The target is an alpha-amylase SusG-like C-terminal domain-containing protein from Alkalibacterium sp. 20, and the sequence used may be a single domain of it. The site is a largely hydrophobic surface of strands, bordered by helical residues and loops. The binder is a nanobody of 116 residues, numbered sequentially rather than by an antibody scheme.

Target sequence: MRKEHDILVKGSFKLTLPDDPQIFAYERELDNEKWTVIANLSDTEQARSIHNTAVQALISNYDKKEYDLADLKLKPYEAFVFRNE

Starting nanobody: EVQLVESGGGLVQAGGSLRLSCAASGSTYNVLFMGWYRQAPGKQRVVVASIDSEGGTNYSNSVKGRFTISRDNAKNTVYLQMNSLKPEDTAVYYCWLLSLNIRLYWGQGTQVTVSS

Modelled complex:
């Protein structure tokens, strides 16, 4: 677990939805491994179509196992992490 | 758990400056990001600025060059220096915190009113 948490803190940083007013999203890359974090910073449900794929959550504050990035629906303050392919 | 308390809001004339503070207390171990969002009357909340644990900063286009986010890790406090304020900046400003466990926390907000 500590190794996976290091990538969230240390790796190179890239904001992936920089113009989105409600969704805060970024990726970290460390040792050729890339993780993406997506967070709904608002108090309303937000819907986005980001990428044509579904992903397995490594961490979710709503305890979900899978997110469909093609039809992404995030409850207020919902956030999750997935490992990029 | 984490509590966030904002302060520093108030009434200021256009062109003026304010400095907001957000003190984090509780289990503040392993903070990934802290930041600010704001909500104008009748609008959705929008992201204003963020700062990561290494001091990297990001800003919305509407505040770039006017607002500066900073943090004091020893005090677990984040600041928002707001210069060249405009009436469009009138909003409730909320501090937010994203923890290592991907938990999101927010404060009660502080009102900023910019008069023309």

All structures and binding outcomes here come from computation, not measurement. Each variant is built on the best design so far and compared with it.

The first variant, p.Trp96Val, shrinks a CDR3 residue that packs against target Phe24 and Leu41. It is computed to be unfavorable, and Trp96 stays. No reliable bound arrangement emerges, plausibly because valine is too small to cover the surface that the indole ring buries.

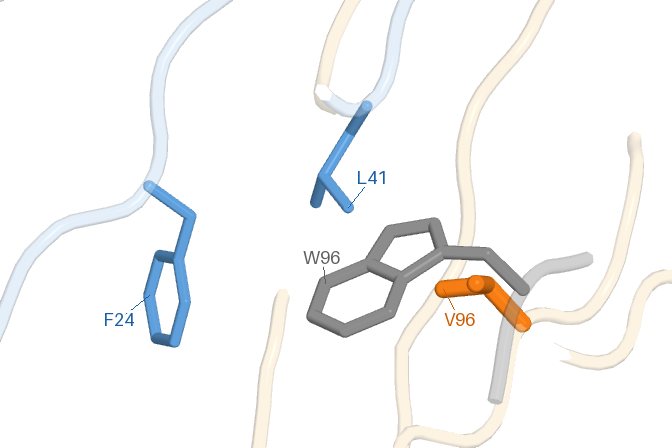
The p.Trp96Val mutation near target Phe24 and Leu41, with the old side chain gray, the new one orange and target residues blue. Here and below, any dashes link polar atoms that lie close in one sampled model; only those that persist from model to model count as bonds in the text.

Two CDR2 mutations, p.Ser50Val and p.Asn58Tyr, replace residues resting on target Phe24 and Leu15, respectively. The pair is computed to be neutral and is not kept. Both contacts persist, and Tyr58 also packs on target Pro18 and hydrogen bonds to its backbone. Binder Ile102 loses target Phe80, however, which may offset the gain.

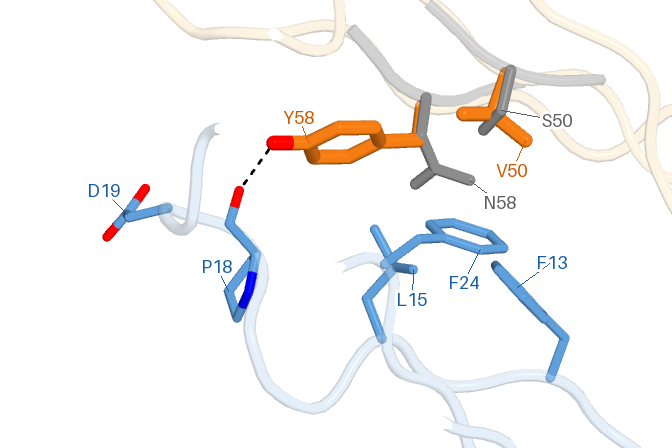
The p.Ser50Val and p.Asn58Tyr mutations with target Leu15, Pro18 and Phe24.

Next, p.Glu54Leu alters a CDR2 residue that grazes target Val9, while p.Leu104Phe alters a CDR3 residue packed against target Leu41 and Tyr77. The combination is computed to be unfavorable and is dropped. The model cannot place the binder with confidence. Phenylalanine may crowd a space suited to leucine, or position 54 may need a polar group, but the effects cannot be separated.

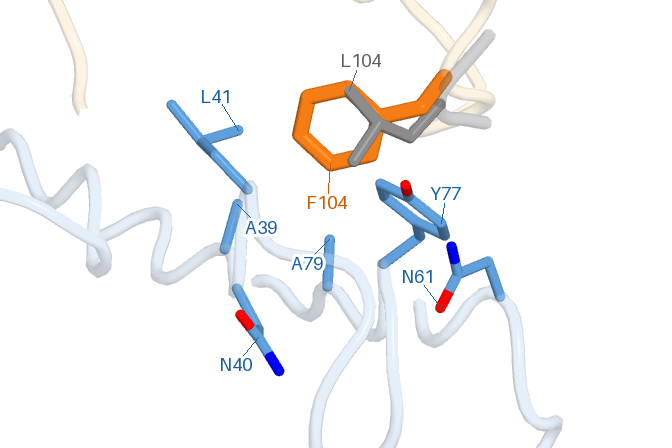
The p.Leu104Phe mutation with target Leu41 and Tyr77.

In CDR3, p.Ile102Met replaces a side chain lying against target Ile59, Ala79, Phe80 and Val81. The change is computed to be favorable, giving a new best design so far. Met102 keeps those contacts, reaches target Val37 and makes a backbone hydrogen bond to target Asn61. Its longer, flexible chain probably settles into this hydrophobic patch better than branched isoleucine.

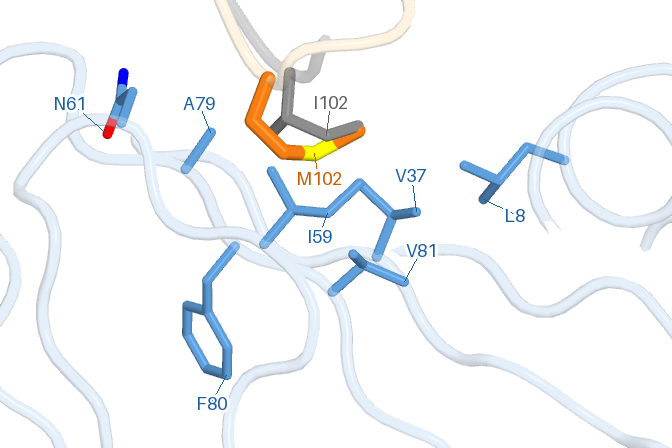
The p.Ile102Met mutation with target Val37, Ile59, Asn61, Ala79, Phe80 and Val81.

With p.Gly56Asn, a side chain appears at a CDR2 position that has no consistent target contact. This is computed to be favorable and is carried forward. Asn56 packs on target Phe13, so the benefit likely comes from covering more of that ring. Asparagine also tolerates many of the backbone conformations that glycine adopts in turns.

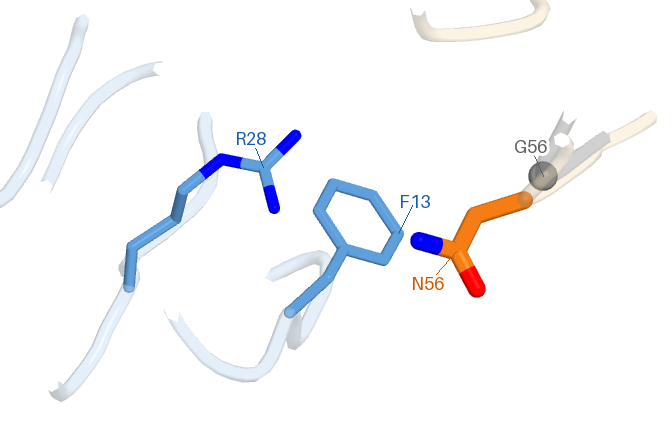
The p.Gly56Asn mutation with target Phe13 and Arg28.

The p.Leu98Ile variant changes a CDR3 residue in faint contact with target Tyr26, Val37 and Ala79. The swap is computed to be unfavorable, so leucine remains. Ile98 packs on target Phe24 and Leu41, and these firmer contacts do not explain the decline. Branching close to the backbone may disturb the loop or nearby binder Trp96, which uses the same partners.

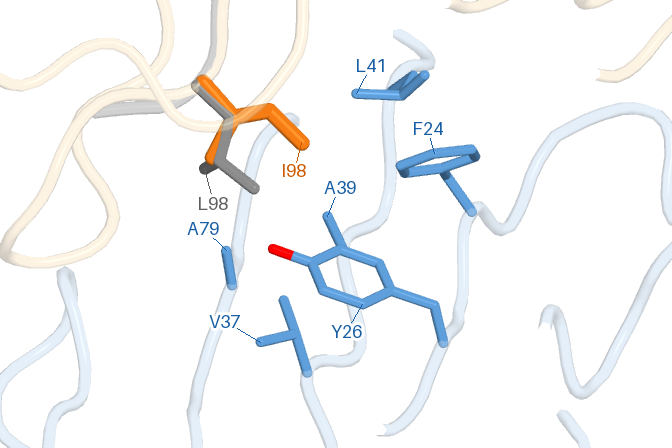
The p.Leu98Ile mutation with target Phe24, Tyr26, Val37, Leu41 and Ala79.

In CDR1, p.Phe33Asn removes a ring that sits against target Phe13, Phe24 and Tyr26. The result is computed to be neutral, and Phe33 is retained. Asn33 loses target Phe13 but still packs on the other two rings and hydrogen bonds to Tyr26. That bond may compensate for the smaller hydrophobic surface.

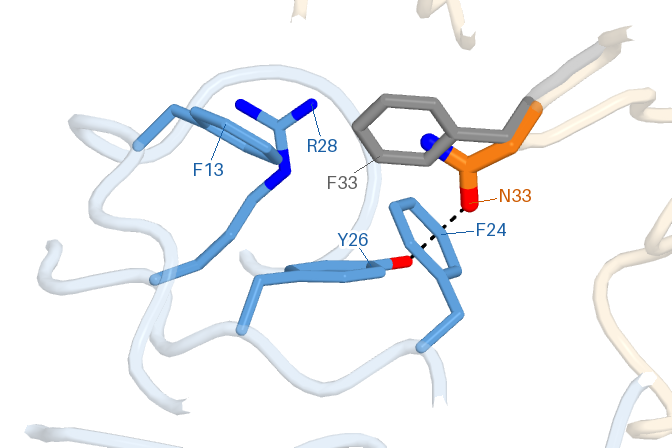
The p.Phe33Asn mutation with target Phe13, Phe24 and Tyr26.

Another variant combines p.Asn56Arg, at the CDR2 contact with target Phe13, and p.Trp96Phe, at the CDR3 contact with target Phe24 and Leu41. Together they are computed to be strongly unfavorable, and both are discarded. No dependable complex is predicted. A smaller ring at 96 would fit the earlier result with valine, but Arg56 could also bring positive charge close to target Arg28, so either may be responsible.

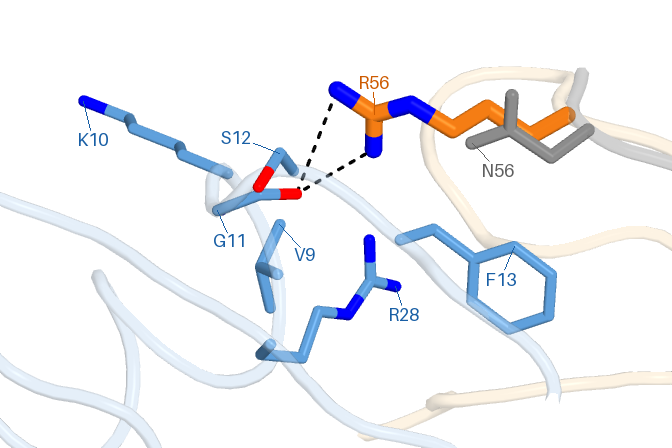
The p.Asn56Arg mutation with target Phe13 and Arg28.

The p.Phe33Tyr mutation adds a hydroxyl to the CDR1 ring facing target Phe13, Phe24 and Tyr26. It is computed to be strongly unfavorable and is rejected. Tyr33 touches the same residues, so the contacts offer no explanation. Since the smaller asparagine is tolerated, polarity alone is an unlikely cause; a hydroxyl at the ring's tip may lack room or a partner.

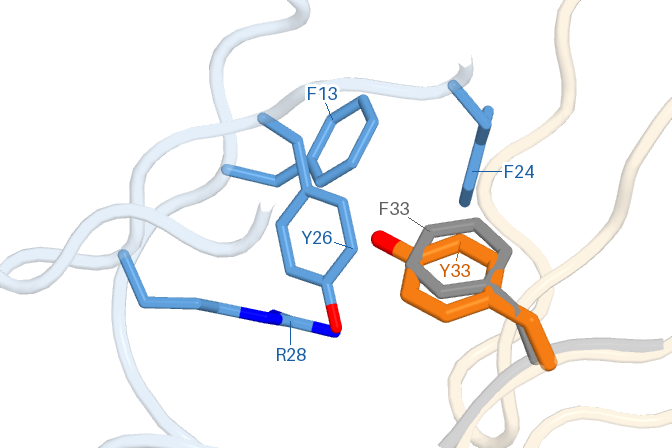
The p.Phe33Tyr mutation with target Phe13, Phe24 and Tyr26.

One position earlier, p.Leu32Glu puts an acid in place of a CDR1 leucine that now packs only on target Leu8. The mutation is computed to be favorable and joins the best design so far. Glu32 keeps that contact, packs on and hydrogen bonds to target Tyr26, and forms a salt bridge with target Arg28. Binder Leu100 also gains contact with target Val9. Glutamate seems to suit this boundary because its methylenes can pack while its carboxylate meets polar partners.

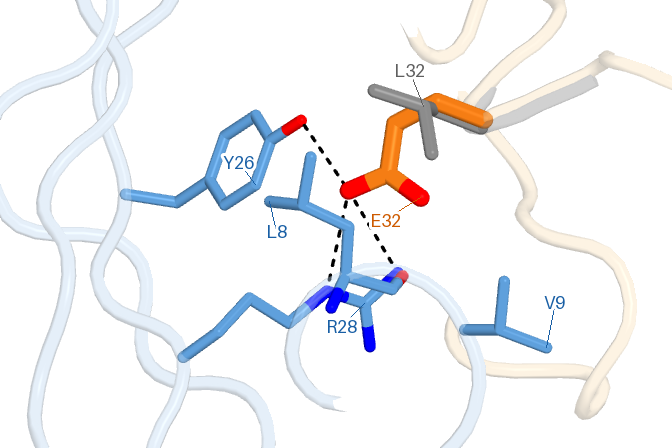
The p.Leu32Glu mutation with target Leu8, Tyr26 and Arg28.

In CDR3, p.Asn101Asp changes a residue that brushes target His5 and Ile59, and p.Met102Thr changes the one spanning target Val37, Ile59 and Ala79 through Val81, with its backbone bond to Asn61. This variant is computed to be strongly unfavorable and is set aside. Its binding geometry is uncertain. Short, polar threonine probably leaves the hydrophobic patch poorly covered, although the added charge at 101 may contribute.

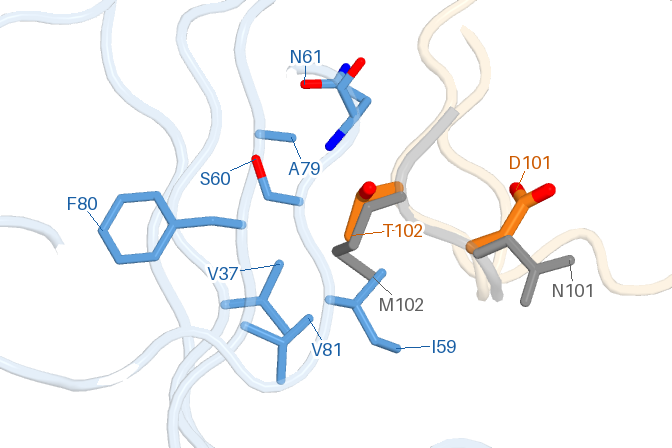
The p.Asn101Asp and p.Met102Thr mutations with target Val37, Ile59, Asn61 and Val81.

The p.Leu100Val mutation shortens the CDR3 side chain resting on target Leu8 and Val9. Its effect is computed to be neutral, and leucine stays. Val100 packs on target His5 and Leu8, apparently exchanging one contact for a comparable one on this helical edge.

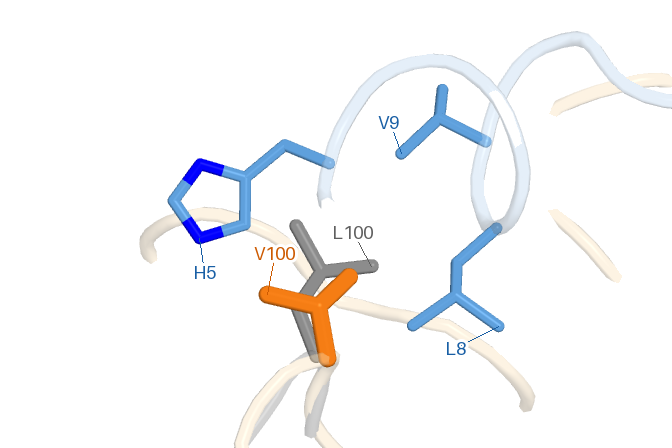
The p.Leu100Val mutation with target His5, Leu8 and Val9.

With p.Arg103Asn, CDR3 loses a positive charge at a position that only skims target Asn61. This too is computed to be neutral and is not adopted. Asn103 makes the same marginal contact, suggesting that neither side chain contributes much to the interface.

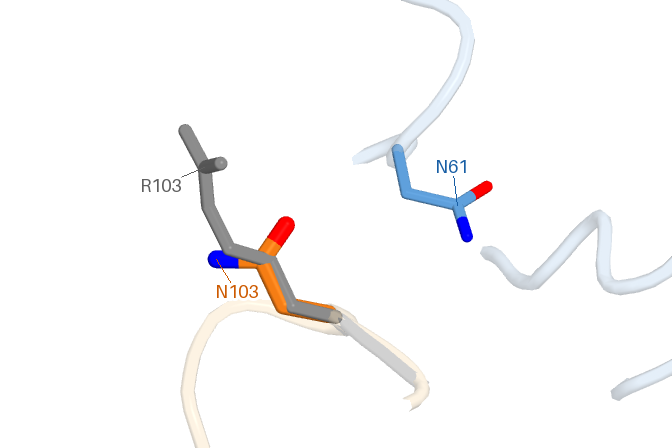
The p.Arg103Asn mutation with target Asn61.

Back in CDR1, p.Phe33Leu offers target Phe13, Phe24 and Tyr26 an aliphatic side chain instead of the ring they contact. The substitution is computed to be unfavorable, leaving Phe33 in place. Leu33 touches the same residues, but in the framework, binder Arg45 loses its packing and salt bridge with target Asp43, and binder Val47 stops packing on target Pro21. Leucine, with neither phenylalanine's flat face nor asparagine's hydrogen bond, may let the whole binder shift.

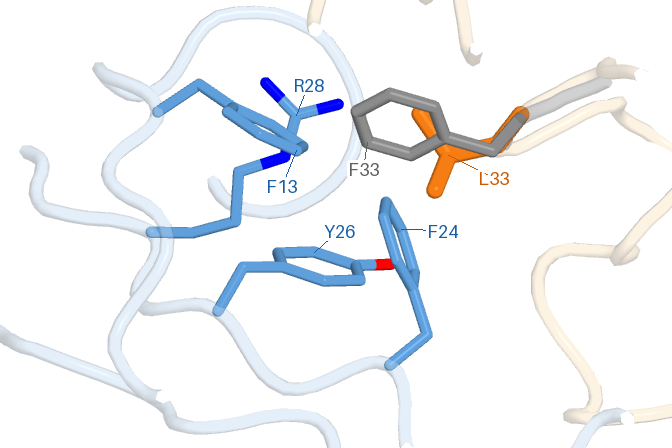
The p.Phe33Leu mutation with target Phe13, Phe24 and Tyr26.

The p.Tyr29Ser variant trims a CDR1 residue that makes glancing contact with target Met1. It is computed to be neutral, and the best design so far is unchanged. Ser29 has no persistent target contact, so the tyrosine probably adds little at this peripheral position.

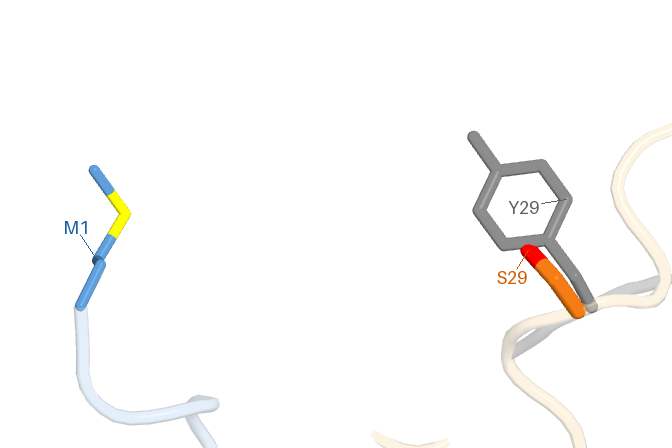
The p.Tyr29Ser mutation with target Met1.

In CDR3, p.Leu100Lys introduces a charge where leucine packs against target Leu8 and Val9. The outcome is computed to be strongly unfavorable, and lysine is not kept. Lys100 retains both contacts but gains no polar partner. Given that valine is tolerated, the likely cost is holding a charged group against a nonpolar surface.

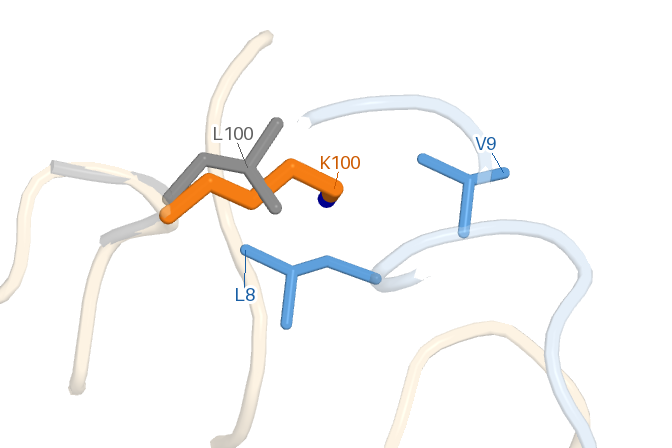
The p.Leu100Lys mutation with target Leu8 and Val9.

The p.Met102Tyr mutation places a ring at the CDR3 position that covers target Val37, Ile59 and Ala79 through Val81 and bonds to Asn61. It is computed to be strongly unfavorable, so methionine remains. The prediction settles on no trustworthy complex. A patch that accepts isoleucine and prefers methionine may be unable to accommodate a bulky, rigid ring with a polar tip.

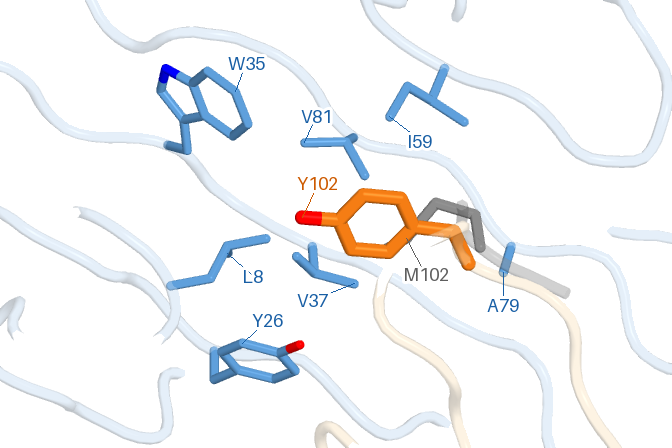
The p.Met102Tyr mutation with target Val37, Ile59, Ala79 and Val81.

A further variant pairs p.Glu54Gln, at the CDR2 residue grazing target Val9, with p.Ser99Asp, at a CDR3 residue without stable target contact. The pair is computed to be favorable, and both mutations are carried forward. Gln54 hydrogen bonds to the backbone of target Val9 and Gly11 and packs on target Lys10, while Asp99 still has no steady partner. An amide can donate hydrogen bonds to backbone carbonyls, which a carboxylate cannot. That is a plausible source of the gain, but neither mutation is tested alone.

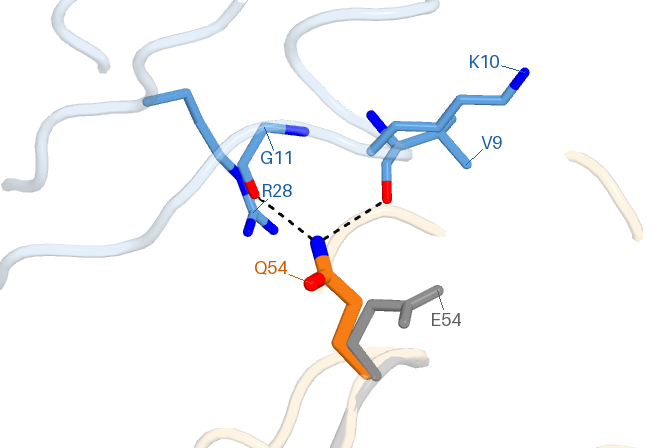
The p.Glu54Gln mutation with target Val9, Lys10 and Gly11.

Next door in CDR2, p.Ser53Asp adds an acid at a position lightly touching target Val9. The change is computed to be neutral, and serine is retained. Asp53 remains just as marginal, and its charge apparently finds no partner.

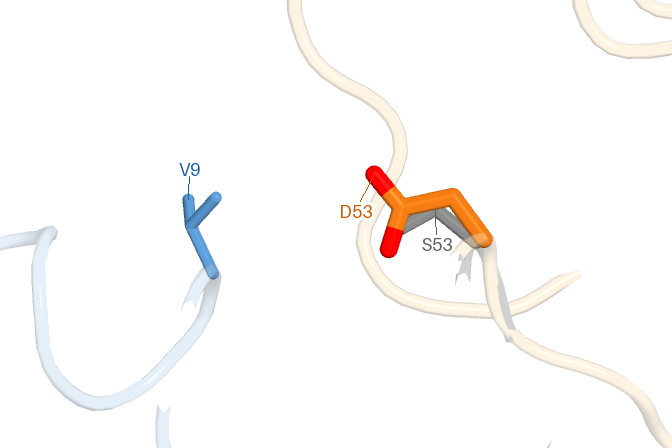
The p.Ser53Asp mutation with target Val9.

The best design overall carries p.Leu32Glu, p.Glu54Gln, p.Gly56Asn, p.Ser99Asp and p.Ile102Met. It is computed to be far more favorable than the starting nanobody, and its interface is predicted with confidence.

Final nanobody: EVQLVESGGGLVQAGGSLRLSCAASGSTYNVEFMGWYRQAPGKQRVVVASIDSQGNTNYSNSVKGRFTISRDNAKNTVYLQMNSLKPEDTAVYYCWLLDLNMRLYWGQGTQVTVSS

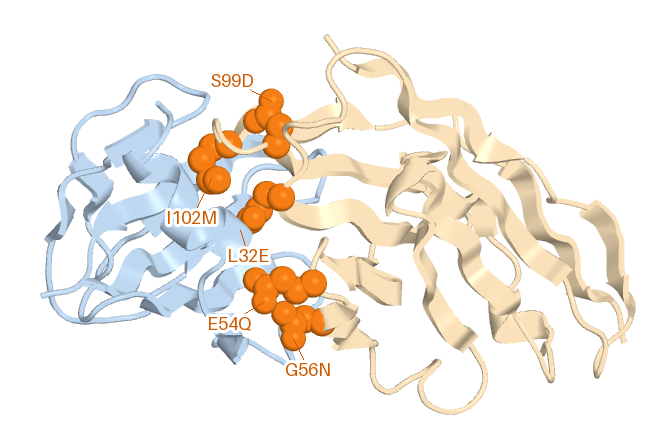
The whole final complex, with the target pale blue, the binder pale orange and the side chains that differ from the start as orange spheres.

For this target, the predictions favor a closely fitted hydrophobic center. Binder Trp96 covers target Phe24 and Leu41, Leu104 meets target Leu41 and Tyr77, and flexible Met102 fills the patch around target Val37, Ile59 and Val81. Position 33 suits phenylalanine against the target's aromatic cluster, with asparagine a comparable alternative. Position 100 needs a nonpolar residue such as leucine or valine against target Leu8.

Around that center, the predictions favor polar residues with specific partners. Binder Glu32 and Asp52 pair with target Arg28, Asn56 rests on target Phe13, and Gln54, introduced alongside Asp99, bonds to the target backbone at Val9 and Gly11. The framework also takes part, though these positions are never varied: binder Gln44 through Val47 engage target Pro21, Gln22, Leu41, Asp43, Gln46 and Tyr77, and binder Trp106 packs on target Tyr77.

The predictions argue against shrinking binder Trp96, and against tyrosine or leucine at 33, isoleucine at 98, lysine at 100 and tyrosine at 102. Leu54, Arg56, Asp101, Thr102 and Phe104 are suspect, but appear only in paired mutations. Binder positions 29, 53 and 103 accept the substitutions tried with no predicted gain or loss.